Fitting a Minibinder to an Ankyrin Repeat Protein

The most distinctive residue at this site is a glycine. It sits in a helix among leucines, and with no side chain of its own, it lets a partner come right up to the backbone. It belongs to our target, a bacterial ankyrin repeat domain-containing protein, which we approach with a 91-residue minibinder.

Here is the target sequence, possibly just one domain of the protein: MATHPLHHAAARGDNELILYLVSQGADVSAVSRRGQTVADMANGPVQRILPFLSTVALLEGLGSQNNHNCVAC

And here is the starting binder: SSSIKLTGKQFAEAQVEIAKNDEKLKEVVKSKKAKKVFELYAKLGGKISAKNAAILLLDLAVQNGKIKPEEIEKLVEEIAKRFEELAKKNS

Computed backbone of the complex, before any changes:
């Protein structure tokens, strides 16, 4: 399981899917092989002009910390 | 500085209060999509800072076509202060 479904949903900014997956037991504290939190995926690369702001806010409230660790993703 | 965190219940109540006198935000908080997100978030025990609560509400307003994305940054501090005030009253 190289990538969690929650990381994919976060990278798309899909708030409804995120909340559904967490309601079904998805681990909001999961990290990718590169150490990226779920919130990092919603924040995106540092060159991103428009991050998924509401998705980052939601994930931080559920316990995923935005470490800005998605420089090249 | 200290950050006040709202429970999902406090967030849901505060956003209704904040939106009651703003037609742009009132329709955002009443939409079925927004209600579904807020209710599930509250059931999951989400806690949100006043700043992140403001961002969540304002970005939903952008998604609903009520404000432009560049307006978020101009409004976030004002709305966050209102969330913080309401959270203090209800805590």
């Amino acid at each position: 399981m190289a990538t969690h479904p929650l990381h994919h949903a976060a990278a798309r900014g899909d708030n409804e899917l995120i909340l559904y997956l967490v309601s079904q037991g998805a681990d909001v504290s999961a990290v990718s092989r590169r150490g990226q939190t779920v919130a990092d995926m919603a924040n995106g690369p540092v060159q991103r002009i428009l991050p998924f702001l509401s998705t980052v806010a939601l994930l931080e409230g559920l316990g995923s910390q935005n470490n800005h660790n998605c420089v090249a993703c | 500085s200290s950050s006040i965190k709202l429970t999902g219940k406090q967030f849901a109540e505060a956003q209704v209060e904040i939106a009651k006198n703003d037609e742009k935000l009132k329709e955002v908080v009443k939409s079925k999509k927004a209600k579904k997100v807020f209710e599930l978030y509250a059931k999951l025990g989400g806690k949100i800072s006043a700043k992140n609560a403001a961002i969540l509400l304002l970005d939903l307003a952008v998604q609903n076509g009520k404000i432009k994305p560049e307006e978020i940054e101009k409004l976030v501090e004002e709305i966050a202060k209102r969330f913080e005030e309401l959270a203090k009253k209800n805590s």

Every structure and outcome you will meet is computed, and no affinity has been measured.

That glycine is the target's Gly61. The site also includes Leu53 through Leu62 around it, and a helical stretch from Asn15 to Ser23. The binder covers these with helix 3, helix 4 and an edge of strand 2. All changes are in the binder, and we compare each candidate with the reference, meaning the best design so far.

We begin with L44K. Leu44, in the binder's helix 3, rests against the target's Leu19, Val22 and Ser23. The change is predicted to be neutral, so the reference stays. Lysine keeps only Val22, while the binder's Tyr41 gains a hydrogen bond to the target's Leu58 backbone. Lysine's long carbon stem may partly stand in for leucine.

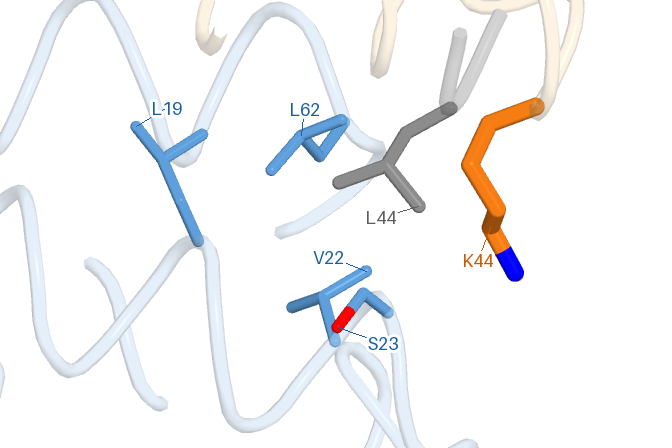
L44K beside the target's Leu19, Val22, Ser23 and Leu62, with the old side chain gray, the new one orange and target residues blue. Here and below, any dashes link polar atoms that lie close in one sampled model; the text follows the consensus of the predictions, so the two can differ.

Next comes L56I, in helix 4, where the leucine touches the target's Ser54 and Leu58. Predicted affinity rises, and this becomes the reference. Isoleucine keeps Leu58 and trades Ser54 for Ala57, and the Tyr41 hydrogen bond appears again. Branching closer to the backbone probably fits this nonpolar patch more snugly.

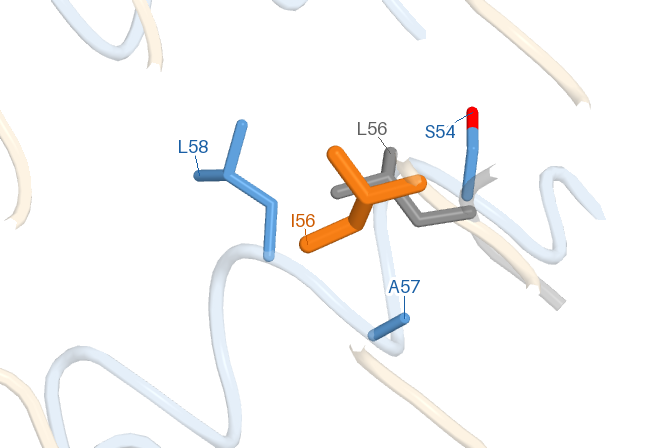
L56I with the target's Ser54, Ala57 and Leu58.

Now take L44W+I56V. In the reference, Leu44 meets the target's Val22, and Ile56 meets its Ala57 and Leu58. Computed binding goes down sharply, and no reliable bound arrangement emerges. Tryptophan may be too bulky, or valine too short, but the pair cannot tell us which.

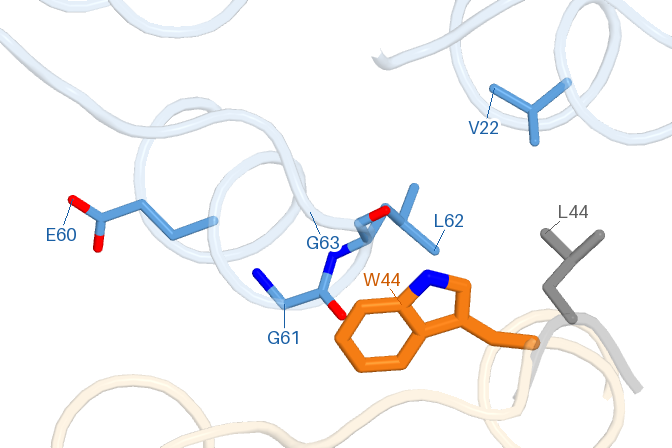
L44W, overlaid on the reference pose, near the target's Val22, Glu60, Gly61 and Leu62.

In K33N+L44S+I55Q, we replace a lysine that forms a salt bridge with the target's Glu16, the leucine on its Val22, and an isoleucine lying across its Leu53, Ser54 and Ala57. The set is predicted to diminish binding greatly, leaving the binder's placement uncertain. Losing a charge pair and two hydrophobic side chains together is a plausible cause.

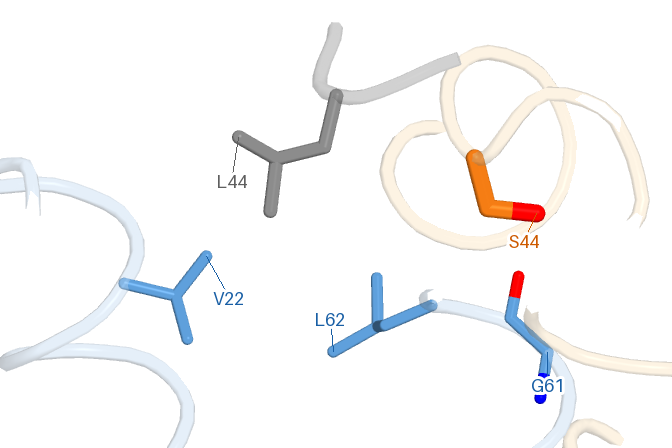
L44S, overlaid on the reference pose, near the target's Val22, Gly61 and Leu62.

Consider L40F+I48T+N52A. Leu40 sits on the target's Leu19, Ile48 grazes its Ala57, and Asn52 touches Ala57 while hydrogen bonding to its Glu60. Predicted affinity falls steeply, with no trustworthy complex to inspect. Alanine cannot make that hydrogen bond, and phenylalanine may crowd Leu19, though either could be harmless alone.

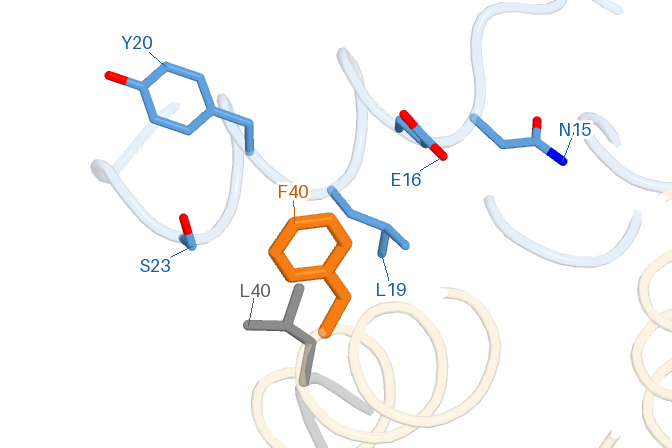
L40F, overlaid on the reference pose, near the target's Asn15, Glu16, Leu19, Tyr20 and Ser23.

With K33H+L40W+K47Y, we alter the partners of the target's Glu16 and Leu19, along with Lys47 in strand 2, whose backbone hydrogen bonds to the backbone of the target's Gly61. This is predicted to be strongly deleterious, and the binder finds no convincing position. Histidine is mostly uncharged, so the salt bridge may suffer, and the large rings may be hard to accommodate.

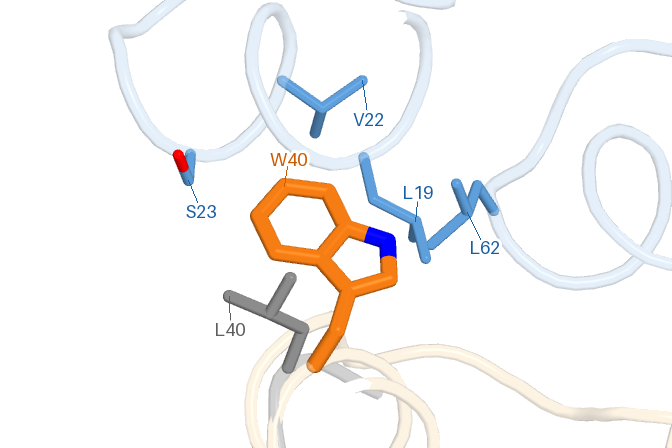
L40W, overlaid on the reference pose, near the target's Leu19, Val22, Ser23 and Leu62.

Then we have I55Y by itself, replacing the helix 4 isoleucine that covers the target's Leu53, Ser54 and Ala57. Computed binding goes down a long way, and we keep the reference. The modelled complex is too uncertain to give contacts. Perhaps a long, flat ring fits poorly in these surroundings.

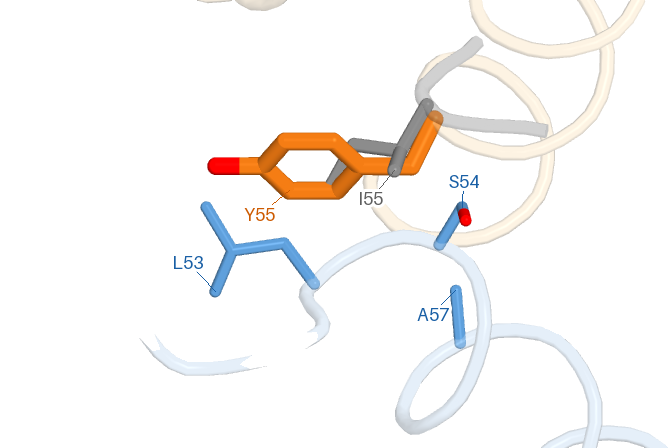
I55Y with the target's Leu53, Ser54 and Ala57.

The next candidate is Y41F+I55Y. Besides that same isoleucine, it changes Tyr41 in helix 3, which lies against the target's Leu58, Gly61 and Leu62 and hydrogen bonds to the Leu58 backbone. The pair is predicted to boost binding greatly, and we adopt both changes. Phe41 keeps the packing without the hydrogen bond, and Tyr55 touches only the target's Leu53.

Notice that this differs from the previous candidate by a single hydroxyl. With Tyr55 present, then, Y41F makes the difference, possibly by letting the ring settle over the glycine without having to satisfy a polar group. Whether Tyr55 itself improves on isoleucine remains open.

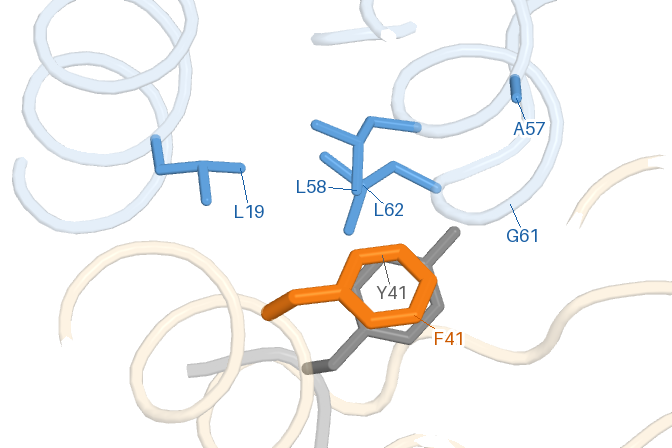
Y41F with the target's Leu19, Ala57, Leu58, Gly61 and Leu62.

We turn to K33I. In this reference, the lysine only brushes the target's Glu16. Predicted affinity falls sharply, even though isoleucine does lie against Glu16. The contacts alone do not explain that. A positive charge may help near the glutamate even without close contact, whereas a hydrocarbon offers its carboxylate nothing.

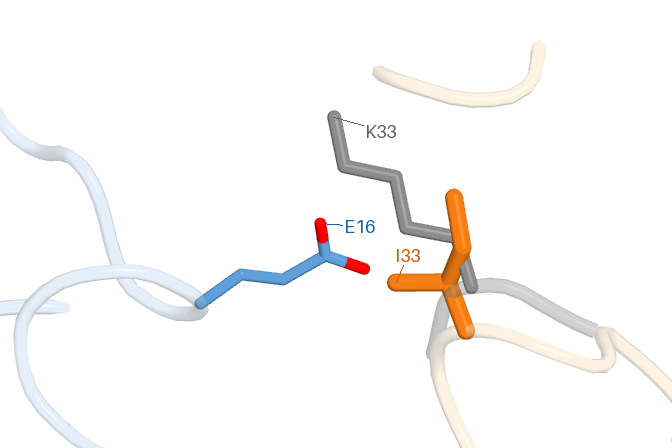
K33I with the target's Glu16.

Now F41L+L44I+I48T. Phe41 covers the target's Leu58, Gly61 and Leu62, Leu44 reaches its Val22, Ser23 and Leu62, and Ile48 skims its Ala57. Computed binding goes down heavily. Leu41 shifts to the target's Leu19, Ile44 loses Leu62, and Thr48 makes no lasting contact. Elsewhere, the binder's Lys36 picks up Glu16 and Tyr55 picks up Ser54, but Asn52 loses its hydrogen bond to Glu60 and Ile56 leaves Ala57. Together, the changes seem to loosen the hold around the glycine.

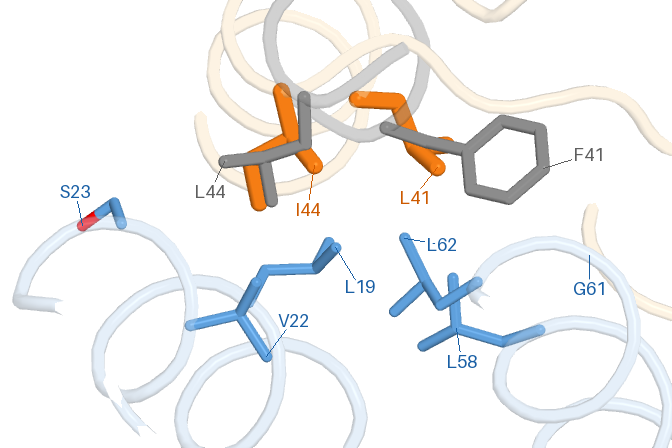
F41L+L44I with the target's Leu19, Val22, Ser23, Leu58, Gly61 and Leu62.

In K5I+Q15S+V37T, the binder's Lys5 in strand 1 and Gln15 in helix 1 have no regular contact with the target, while Val37 in helix 3 touches the target's Leu19. The combination is predicted to be beneficial, and all three changes carry forward. Threonine, shaped much like valine, stays on Leu19, and the other two remain out of contact. The contacts offer no explanation, and we cannot credit any single change.

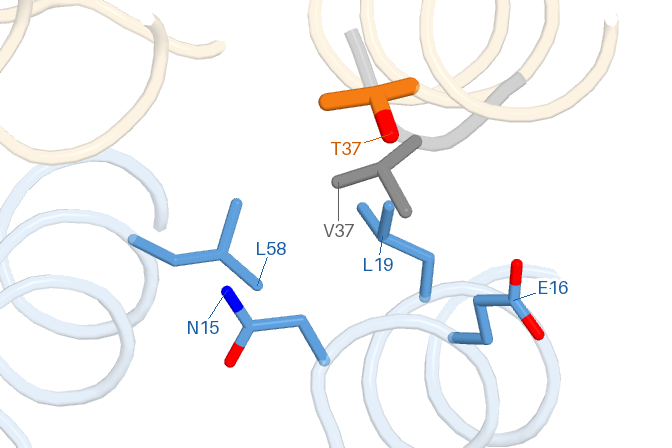
V37T with the target's Asn15, Glu16, Leu19 and Leu58.

Take L40Y+F41Y+Y55H, which replaces the leucine on the target's Leu19, the phenylalanine over its Leu58, Gly61 and Leu62, and the tyrosine on its Leu53. Predicted affinity falls a long way, and no dependable docking results. The restored hydroxyl at binder position 41 is a suspect, given what we saw earlier, but all three changes put more polar groups against leucines.

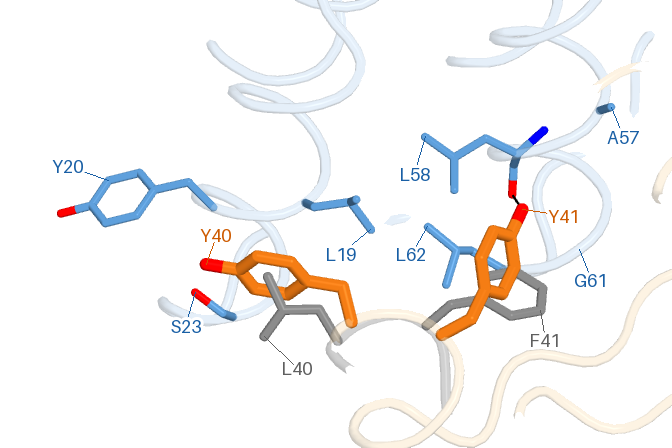
L40Y+F41Y with the target's Leu19, Tyr20, Ser23, Ala57, Leu58, Gly61 and Leu62.

Next is G46I+Y55M. The binder's Gly46 sits in a loop, just within reach of the target's Gly61 and Leu62, and Tyr55 leans on its Leu53. The pair is predicted to diminish binding severely. Ile46 presses on Gly61 and Leu62, and Met55 keeps Leu53. However, Phe41 gives up Gly61 and Leu62 and gains Leu19, while Lys33 loses Glu16. The new loop side chain may be displacing the ring, although methionine could share the blame.

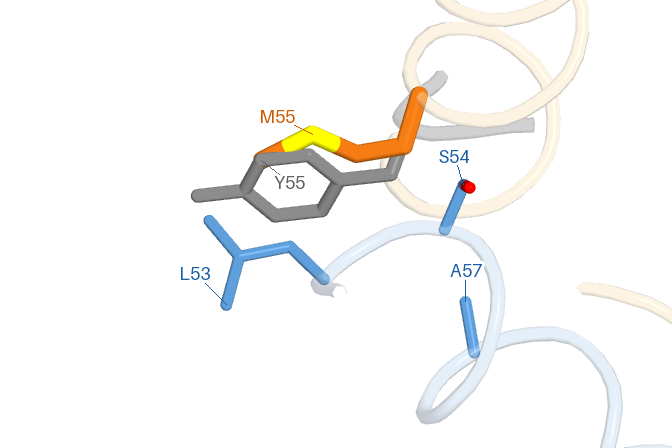
Y55M with the target's Leu53, Ser54 and Ala57.

What about L40I+F41W+D59N? Leu40 touches the target's Leu19, Phe41 covers its glycine patch, and Asp59 in helix 4 lies against its Ser54 and hydrogen bonds to it. Computed binding goes down steeply, and the bound position becomes unclear. Tryptophan may overfill the patch, and asparagine is a weaker hydrogen bond acceptor than aspartate, but these remain guesses.

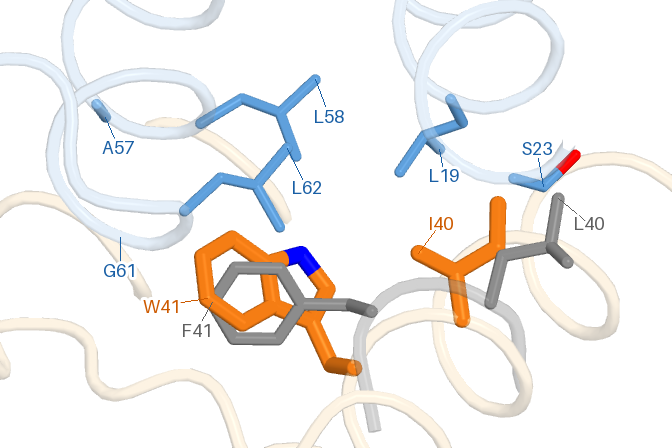
L40I+F41W, overlaid on the reference pose, near the target's Leu19, Ser23, Ala57, Leu58, Gly61 and Leu62.

G46K+N52D+Y55L changes the loop glycine near the target's Gly61 and Leu62, the asparagine that touches its Ala57 and bonds to its Glu60, and the tyrosine on its Leu53. The result is predicted to be highly deleterious, with no credible complex. Aspartate replaces a hydrogen bond donor with a negative charge facing a glutamate, so repulsion is plausible. Lysine may also crowd the loop.

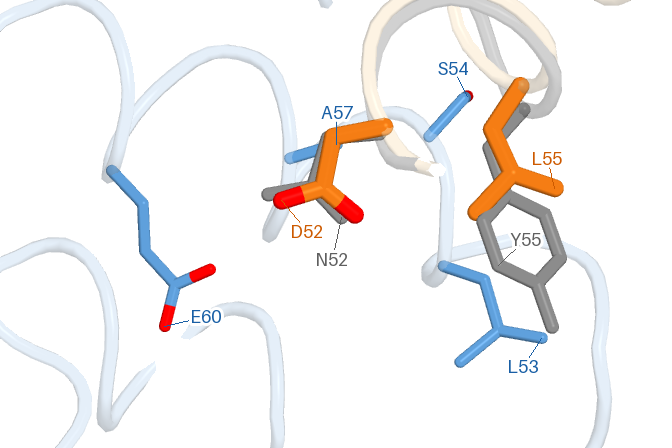
N52D+Y55L with the target's Leu53, Ser54, Ala57 and Glu60.

Consider K47M+Q63T. Lys47 makes the backbone hydrogen bond to the target's Gly61, and the binder's Gln63, in helix 4, lightly touches the target's Glu16. Predicted affinity is essentially unchanged, and the reference stands. Met47 keeps the bond, and Thr63 has no persistent contact. A bond between backbones can presumably survive a side chain swap of similar size.

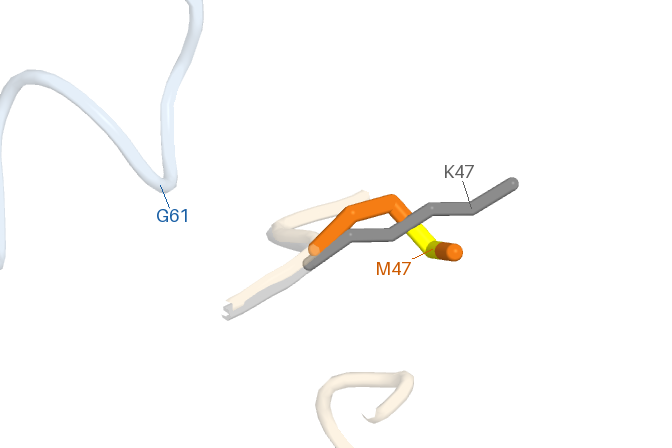
K47M with the target's Gly61.

Now T37S+L40M+F41M. Thr37 and Leu40 both touch the target's Leu19, while Phe41 spans its Leu58, Gly61 and Leu62. Computed binding goes down sharply. Ser37 nearly loses Leu19, Met40 extends from Leu19 to Val22 and Ser23, and Met41 loses Leu58. The binder's Asp59 gains a hydrogen bond to the target's Asn15, but the backbone bond between Lys47 and Gly61 disappears. Smaller or more flexible side chains may let the binder slip.

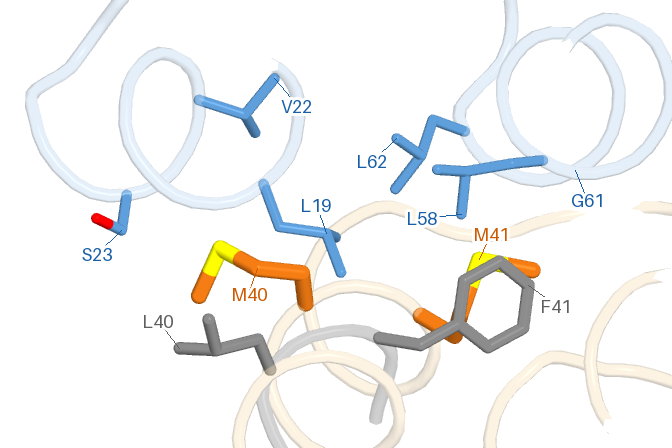
L40M+F41M with the target's Leu19, Val22, Ser23, Leu58, Gly61 and Leu62.

The best design overall therefore carries K5I+Q15S+V37T+Y41F+I55Y+L56I. Its modelled interface is confident, and its predicted binding is far better than at the start.

Its sequence is: SSSIILTGKQFAEASVEIAKNDEKLKEVVKSKKAKKTFELFAKLGGKISAKNAAYILLDLAVQNGKIKPEEIEKLVEEIAKRFEELAKKNS

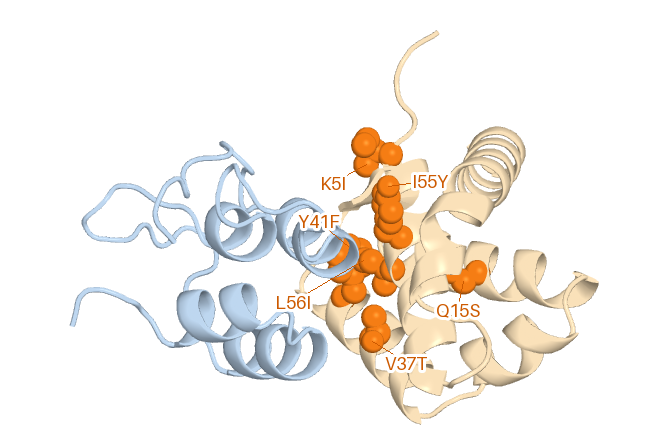
The final complex, with the target pale blue, the binder pale orange and side chains that differ from the start as orange spheres.

So what does this target want? The predictions favor phenylalanine at binder position 41, over the target's Leu58, Gly61 and Leu62, and isoleucine at 56, against its Ala57 and Leu58. They favor lysine at 33, near its Glu16, over isoleucine. The best design also keeps leucines at 40 and 44 and threonine at 37 along the target's Leu19 to Ser23 stretch, though lysine is tolerated at 44 in the starting design. Tyr55 covers the target's Leu53, but succeeds here only alongside Phe41.

Hydrogen bonds complete the modelled interface: the binder's Asn52 to Glu60, Asp59 to Ser54, and the backbone of position 47, lysine or methionine, to Gly61. The predictions lean against rings at 40, bulk at 46, a negative charge at 52 and other side chains at 41, though these warnings come mostly from combined changes. Above all, they favor a plain aromatic ring and a backbone hydrogen bond at the target's glycine, with nothing crowding them.